# Shaping a nanobody against a HIT protein

The target is a histidine triad (HIT) protein from Gammaproteobacteria. Its binding site combines helices and loops, with acidic side chains lying beside aromatic ones.

Target sequence: MKIDDRLLADCHHLGTLERATVLLHRHAAVGWLILVPDTDAQDWHELDDAECQRVNEQIRALCGWAADWFDADKMNVATLGNQVAQMHIHIIARQKTDACWPGPVWGQLPEHDIGYDATSVSGLRSALARDLRLVTEHDA

Starting nanobody (VHH): QLQLVESGGGLVQAGGSLRLSCTASGSTRNMGWFRQGPGKEREFVAVISRSGRSIYYVDSVKGRFTISRDNAKNTLYLQMNSLKSEDTAVYYCAAHPKGSFKSYYWGKGTRVTVSS

Predicted complex (target, then binder):
């Protein structure tokens, strides 16, 4: 399945889980993962039961991992889709000190800290590979 | 700007131990150790999350090295046991500052030499 170019433009590609891709949003001031299931469904209610169960398990696993990795006070999980209709789930690690607290991240992120450095992406990618069996093209 | 100062490097015989320390000038998130051996690229050694619950090691040091941190002192440690000649390298402390995950900040490094 092809991932929408707008998602790819906004994110670093981390790797794949079972029939899903994991992206890292480029705004590095908050820990922001995006799960893109391999489905033609655009909205959550359109997933069949097996897909829904798999996606739910993947969301929960990523939430638990991200909460620790990004030192979160709270996890936000959302699906919007108003600009990019392809199903994608936002998994966002929030801190009471982050620039957007207590509001959602949309419309409030600073214009700095955009784009993770290669070493930071590599470390995050390696940790996901070990903890969640993310399949990656590179270790580094 | 976050500053990182390593200490504890030196010359040690194979089979010996060293403990590295790294003190940060302010609050940090994830911290880790990287190393660069003679003629090699800088490689990952170990990383620890701020909570200490997530800890990862490169396979070549697993079981021999222990990473830990003391957040009250802004200090990162690496206990290196059963040292081998291939552990010879400059060891660099790395940390993400509070407020951003974009880049690791780096210390100047501390040299570890393991003699046979």
């Amino acid at each position: 399945m092809k991932i929408d170019d707008r998602l790819l433009a906004d994110c670093h590609h981390l790797g794949t889980l079972e029939r899903a891709t994991v992206l890292l949003h480029r705004h590095a001031a908050v820990g922001w993962l995006i799960l893109v299931p391999d489905t033609d469904a655009q909205d959550w209610h359109e997933l069949d039961d097996a897909e829904c169960q798999r996606v739910n398990e993947q969301i929960r696993a990523l939430c638990g991992w991200a909460a620790d990795w990004f030192d979160a006070d709270k996890m936000n999980v959302a699906t919007l889709g108003n600009q990019v209709a392809q199903m994608h789930i936002h998994i966002i690690a929030r801190q009471k000190t982050d620039a957007c607290w207590p509001g959602p991240v949309w419309g409030q992120l600073p214009e700095h800290d955009i784009g993770y450095d290669a070493t930071s992406v590599s470390g995050l990618r390696s940790a996901l590979a070990r903890d969640l069996r993310l399949v990656t093209e590179h270790d580094a | 700007q976050l500053q990182l100062v390593e200490s504890g490097g030196g010359l040690v015989q194979a089979g010996g131990s060293l403990r590295l320390s790294c003190t940060a000038s302010g609050s940090t998130r994830n911290m880790g150790w990287f190393r660069q051996g003679p003629g090699k690229e800088r490689e990952f050694v170990a990383v620890i999350s701020r909570s200490g619950r997530s800890i990862y090691y490169v396979d070549s040091v697993k079981g021999r090295f222990t990473i830990s941190r003391d957040n009250a002192k802004n200090t990162l440690y690496l206990q290196m046991n059963s040292l081998k000649s291939e552990d010879t390298a400059v060891y660099y402390c790395a940390a993400h500052p509070k407020g951003s995950f974009k880049s690791y900040y780096w210390g100047k490094g501390t040299r570890v030499t393991v003699s046979s």

All structures and effects on binding described here are computed, not measured. Residues are numbered sequentially along each chain, not by an antibody scheme. Each step changes the working design, meaning the highest-ranked nanobody so far.

## 1. Ser54→Arg

Q: Nanobody Ser54 hydrogen-bonds to Asp68 on a target helix. What does a long, positive side chain do here?

A: The variant ranks far higher and becomes the working design. Arg54 lies against target Trp65 and forms salt bridges with Asp68 and Asp131. Linking these acids probably outweighs the hydrogen bonds to Asp68 that nanobody Ser49 and Ser51 lose.

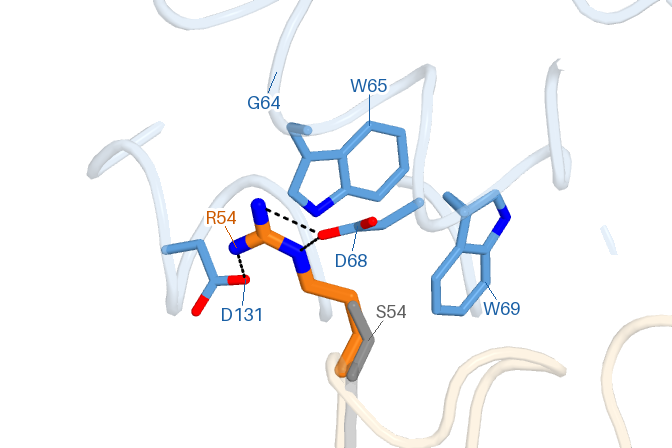
Ser54→Arg, with the old side chain gray, the new one orange, and target residues including Trp65, Asp68 and Asp131 blue. These views use one predicted model apiece and draw its polar contacts as dashes; the text counts only contacts that most of the models share.

## 2. Ser49→Thr + Lys102→Ala

Q: Ser49 now only grazes target Asp68. Lys102 forms a salt bridge with target Asp117 and hydrogen-bonds to the backbone of Ile114 and Gly115. What follows from enlarging one and shortening the other?

A: Predicted binding improves, and both changes carry forward. Thr49 hydrogen-bonds to target Asp68 and rests against Trp69, while nanobody Ser51 regains its Asp68 bond. Ala102 gives up lysine's side-chain contacts but keeps a backbone bond to target Asp117. Threonine's extra methyl may improve the fit, though neither change is tested alone.

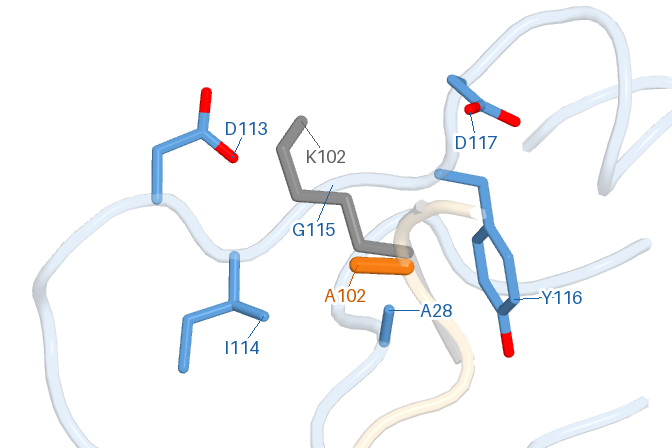
Lys102→Ala beside target Ala28 and Asp113 through Asp117.

## 3. Thr49→Asn

Q: Thr49 combines a hydrogen bond to target Asp68 with packing against Trp69. How does an amide compare?

A: It ranks far lower, so threonine stays. Asn49 bonds to both side chain and backbone of Asp68, but nanobody positions 30, 47 and 49 lose interactions with target Trp69. Polar bonding seems a poor substitute for a snug fit at that ring.

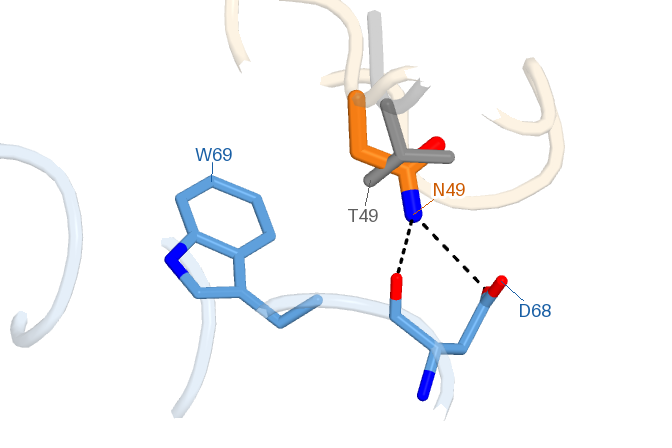
Thr49→Asn with target Asp68 and Trp69.

## 4. Asn30→Tyr + Lys98→Arg

Q: Asn30 hydrogen-bonds to the backbone of target Trp69, while Lys98 has no consistent partner on the target. What happens when both grow?

A: The design is predicted to bind far worse and is set aside. It cannot be placed reliably on the target, so its contacts are unknown. Tyrosine may be too bulky for position 30, but Arg98 could also contribute.

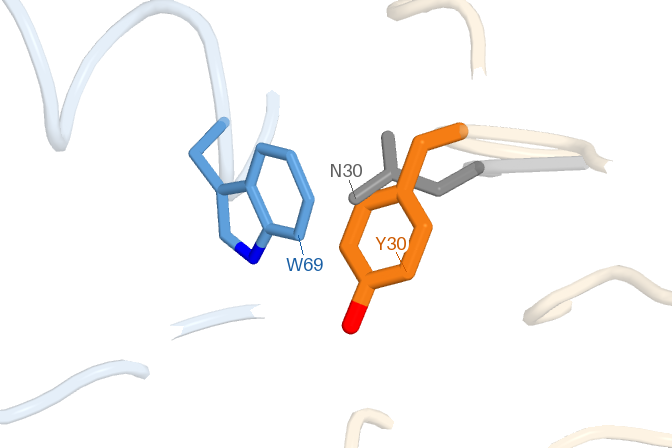
Asn30→Tyr near target Trp69.

## 5. Tyr104→Phe

Q: Tyr104 rests against Thr119 and Ser120 on a target helix. Does its hydroxyl matter?

A: Without it the design ranks lower, so tyrosine remains. Phe104 keeps the packing, yet nanobody Arg29 and Tyr56 lose their respective hydrogen bonds to target Gln95 and Asp131. The local contacts do not explain the drop.

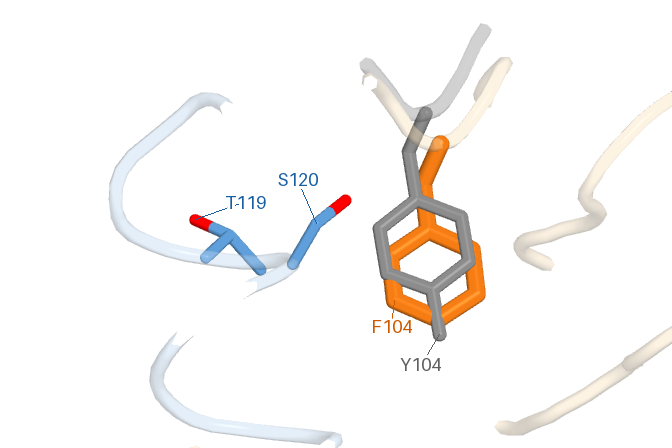
Tyr104→Phe against target Thr119 and Ser120.

## 6. Ser103→Lys + Tyr104→Ser

Q: Ser103 brushes target Asp117 and Ser120, and Tyr104 covers Thr119 and Ser120. What comes of adding a charge and removing the ring?

A: The pair ranks much lower and is dropped. Lys103 hardly reaches Asp117, while Ser104 hydrogen-bonds to Asp117 and Ser120 but loses the packing. Uncovering the target helix is a plausible cost.

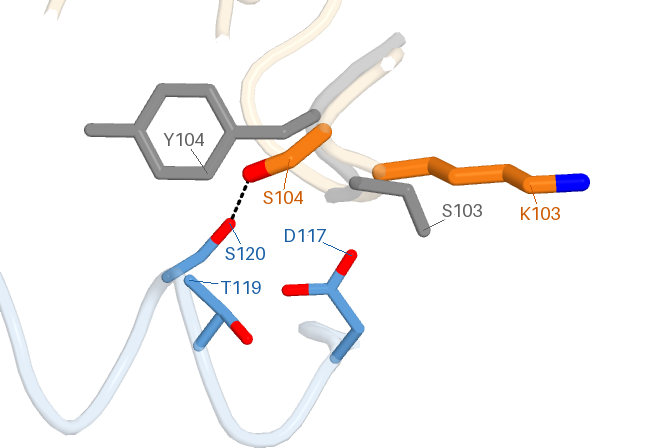
Ser103→Lys + Tyr104→Ser with target Asp117, Thr119 and Ser120.

## 7. Ala102→Val

Q: Ala102 bonds backbone to backbone with target Asp117. How does a somewhat larger nonpolar residue fare?

A: Predicted binding is far worse, and alanine stays. The backbone bond survives, so the contacts offer no explanation. Valine branches right beside the main chain, which may be awkward against this target loop.

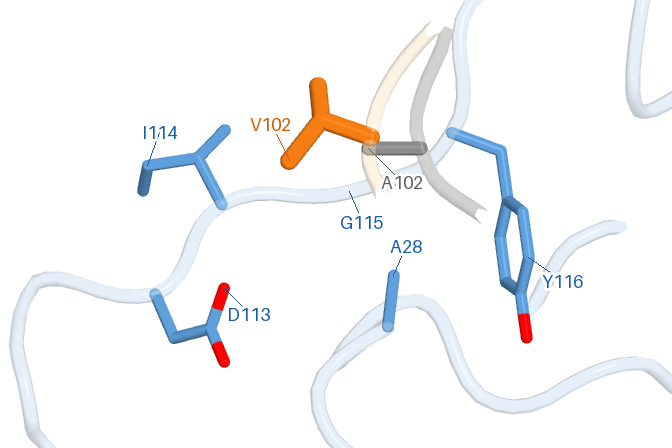
Ala102→Val beside target Ala28 and Asp113 through Tyr116.

## 8. Phe101→Tyr + Tyr104→Phe

Q: Phe101 nestles against target Phe70 and Tyr116, and Tyr104 against Thr119 and Ser120. What if the hydroxyl moves from one ring to the other?

A: This variant ranks far lower and is not kept. Tyr101 hydrogen-bonds to target Gln95 and the Phe70 backbone but leaves Tyr116, while Phe104 retains its packing. Since Tyr104→Phe alone costs less, a hydroxyl in the largely nonpolar surroundings of position 101 probably adds to the penalty.

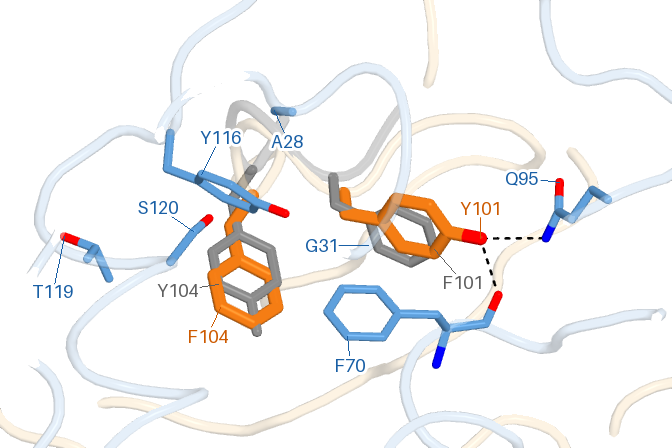
Phe101→Tyr + Tyr104→Phe with target Phe70, Gln95, Tyr116, Thr119 and Ser120.

## 9. His96→Thr + Tyr104→Arg

Q: His96 hydrogen-bonds to target Ser120, which Tyr104 also touches. How do threonine and arginine serve here?

A: The design is predicted to bind much worse, and neither change stays. Arg104 gains a salt bridge to target Asp117, but Thr96 finds no lasting contact and nanobody Ala102 loses its backbone bond to Asp117. The new charge pair apparently cannot repay those losses.

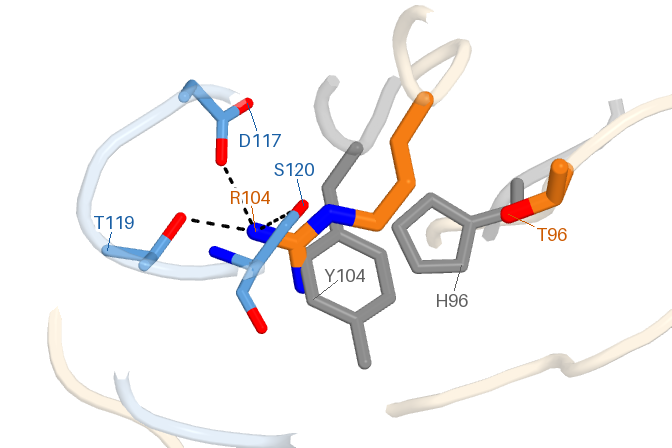
His96→Thr + Tyr104→Arg near target Asp117, Thr119 and Ser120.

## 10. Arg29→Ser + Tyr56→His

Q: Arg29 hydrogen-bonds to target Gln95. Tyr56 bonds to target Trp65 and Asp131 and leans on Trp69, Ala127 and Arg130. What is the effect of shrinking both?

A: The result ranks higher and becomes the working design. His56 keeps the contacts with Ala127, Arg130 and Asp131 but leaves the tryptophans, and Ser29 only skims target Asp71. Nanobody Tyr104 gains a backbone bond to target Asp117. Smaller residues may let the nanobody settle better, though the credit cannot be divided.

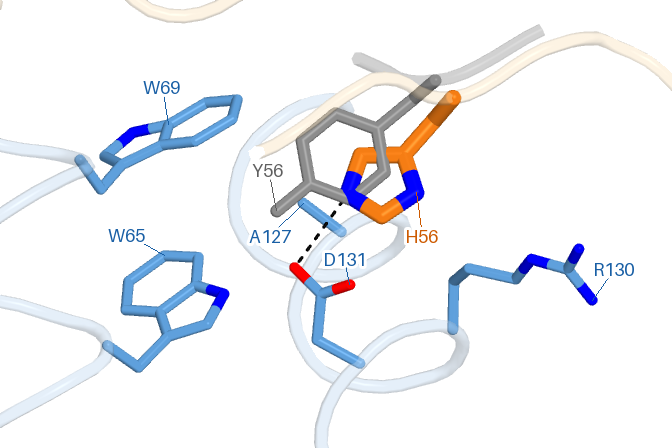
Tyr56→His among target Trp65, Trp69, Ala127, Arg130 and Asp131.

## 11. Thr49→Asn + Arg53→Lys

Q: Thr49 hydrogen-bonds to target Asp68, and Arg53 forms a salt bridge with it. How does another polar and positive pair compare?

A: It ranks lower and is set aside. Asn49 bonds to the Asp68 backbone but loses the packing against target Trp69, and Lys53 loses the salt bridge. Both losses may count, the first echoing step 3.

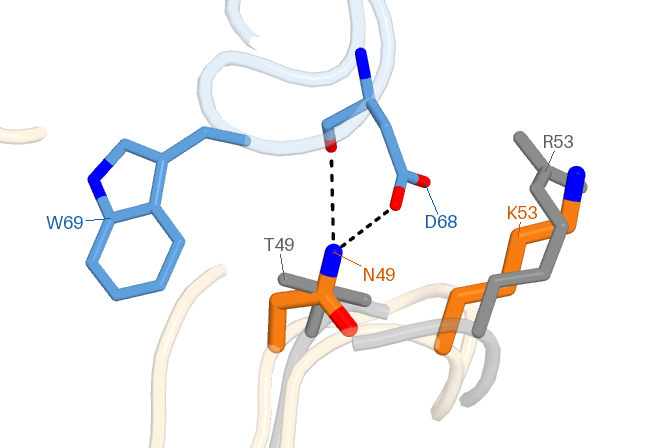
Thr49→Asn + Arg53→Lys with target Asp68 and Trp69.

## 12. Ala102→Tyr + Ser103→Asn

Q: Ala102 holds target Asp117 and Ser120 through its backbone, while Ser103 touches them lightly. What do larger side chains bring?

A: Predicted binding worsens, leaving the working design unchanged. Tyr102 keeps the backbone bonds and adds packing against target Ala28, Ile114 and Tyr116, while Asn103 makes only glancing contact. The richer contacts do not account for the lower rank.

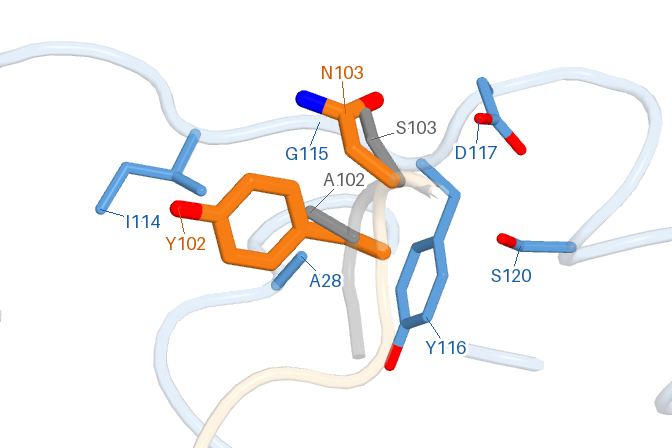
Ala102→Tyr + Ser103→Asn beside target Ala28, Ile114 through Asp117, and Ser120.

## 13. Phe101→His + Tyr104→Asp

Q: Phe101 meets target Phe70, and Tyr104 lies over Thr119 and Ser120. What happens when both become more polar?

A: The variant ranks far lower and is discarded. His101 touches target Val30, Phe70 and Tyr116, but Asp104 loses the helix packing and sits near target Asp117. Repulsion between these acids probably contributes, as may the lost contact between nanobody Trp106 and target Thr119.

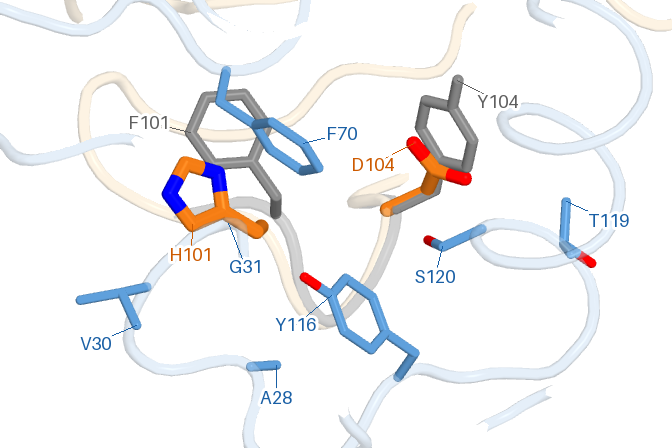
Phe101→His + Tyr104→Asp with target Val30, Phe70, Tyr116, Thr119 and Ser120.

## 14. Thr49→Lys + Tyr104→Arg

Q: Thr49 bonds to target Asp68, and the backbone of Tyr104 to target Asp117. How do positive charges fare beside these acids?

A: Binding is predicted to be far worse, so both changes are dropped. No dependable model of the complex emerges. Lysine may not fit threonine's space, and Arg104 also features in the much lower-ranked variant of step 9.

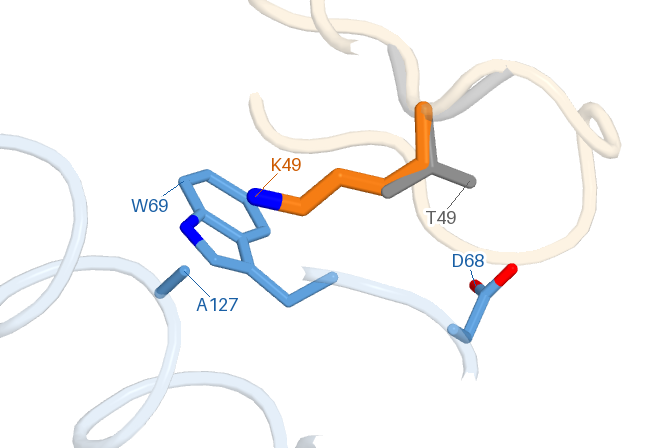
Thr49→Lys, with the variant laid onto the earlier design's pose, near target Asp68, Trp69 and Ala127.

## 15. Asn30→Trp + Phe101→Asn

Q: Asn30 touches target Trp69 and bonds to its backbone, while Phe101 contacts target Phe70. What if the polar position turns aromatic and the aromatic one polar?

A: The design ranks far lower and is not kept. Its placement is too uncertain to read contacts from. Crowding at position 30 and lost ring packing at 101 are both plausible causes.

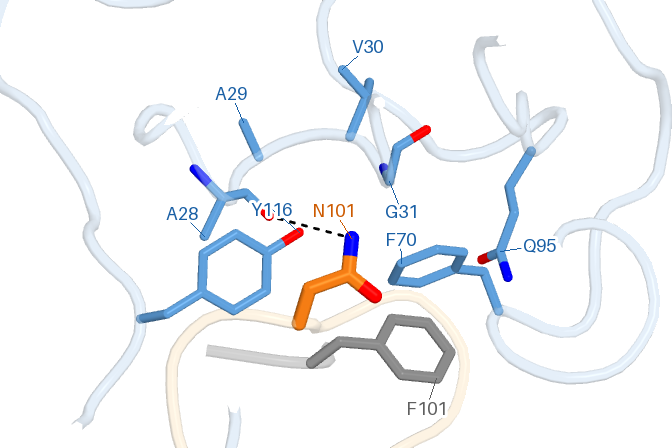
Phe101→Asn among target Ala28 through Gly31, Phe70, Gln95 and Tyr116.

## 16. Ser29→Lys + Phe101→Tyr

Q: Ser29 just reaches target Asp71, and Phe101 sits against Phe70. What do an added charge and a hydroxyl do?

A: Together they rank lower, and the working design stands. Lys29 rests against Asp71 without a salt bridge. Tyr101 bonds to the Phe70 backbone and also touches target Val30, Gly31 and Tyr116. These gains leave the decline unexplained, though burying a hydroxyl may carry a cost.

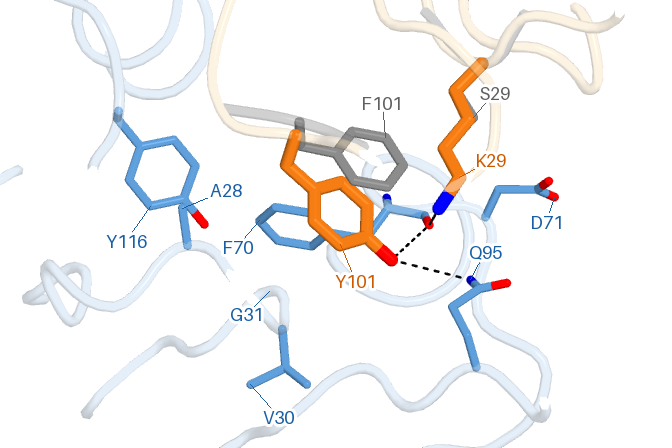
Ser29→Lys + Phe101→Tyr with target Val30, Gly31, Phe70, Asp71 and Tyr116.

## 17. Ala102→His + Tyr104→Gln

Q: Both residues bond to target Asp117 through their backbones, and Tyr104 also covers Thr119 and Ser120. How do histidine and glutamine compare?

A: The variant is predicted to bind much worse and is dropped. His102 adds contacts with target Ala28, Ile114 and Tyr116, but Gln104 loses the helix packing. Nanobody Phe34 and Val47 also part from target Thr119 and Trp69, respectively. The lost packing probably outweighs the gain.

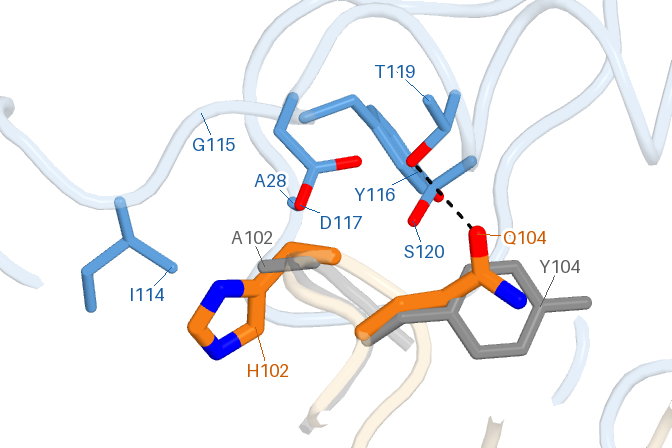
Ala102→His + Tyr104→Gln beside target Ala28, Ile114 through Asp117, Thr119 and Ser120.

## 18. Asn30→Gly

Q: Asn30 lies against target Trp69 and bonds to its backbone. What does removing the side chain do?

A: The design ranks lower, so asparagine stays. Gly30 makes no consistent contact, and nanobody Thr49 and Ser51 lose their hydrogen bonds to target Asp68. This suggests that Asn30 also steadies the neighboring network.

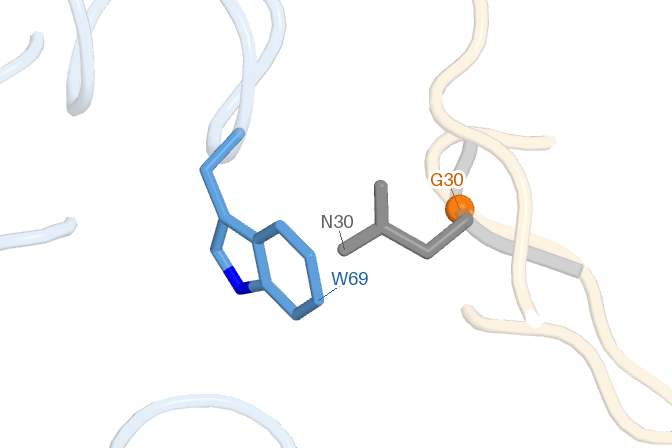
Asn30→Gly near target Trp69.

## The best design and what this target wants

The working design from step 10 is the best overall and ranks far higher than the start. It carries Arg29→Ser + Ser49→Thr + Ser54→Arg + Tyr56→His + Lys102→Ala.

Final nanobody: QLQLVESGGGLVQAGGSLRLSCTASGSTSNMGWFRQGPGKEREFVAVITRSGRRIHYVDSVKGRFTISRDNAKNTLYLQMNSLKSEDTAVYYCAAHPKGSFASYYWGKGTRVTVSS

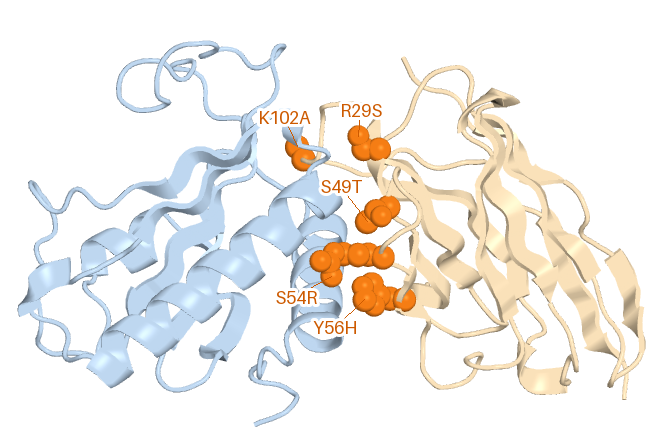
The final complex, with the target pale blue, the nanobody pale orange, and side chains that differ from the start as orange spheres.

The predictions favor surrounding target Asp68 with hydroxyls and positive charges, supplied by nanobody Thr49, Ser51, Arg53 and Arg54. Arg54, which also reaches target Asp131, gives the clearest individual gain. Compact Asn30 and Thr49 suit target Trp69, while His56, favored together with Ser29, lies along target Ala127, Arg130 and Asp131.

Across the rest of the site, they favor phenylalanine at nanobody position 101 against target Phe70, a small alanine at 102 with its backbone bonded to target Asp117, and tyrosine at 104 over target Thr119 and Ser120.

Single changes argue against glycine at nanobody position 30, asparagine at 49, valine at 102 and phenylalanine at 104. Paired changes suggest, less certainly, avoiding bulky rings at 30, lysine at 49, more polar residues at 101 and loss of the ring at 104. Extra hydrogen bonds or salt bridges are not enough to improve predicted binding when they displace the packing at positions 49 and 104.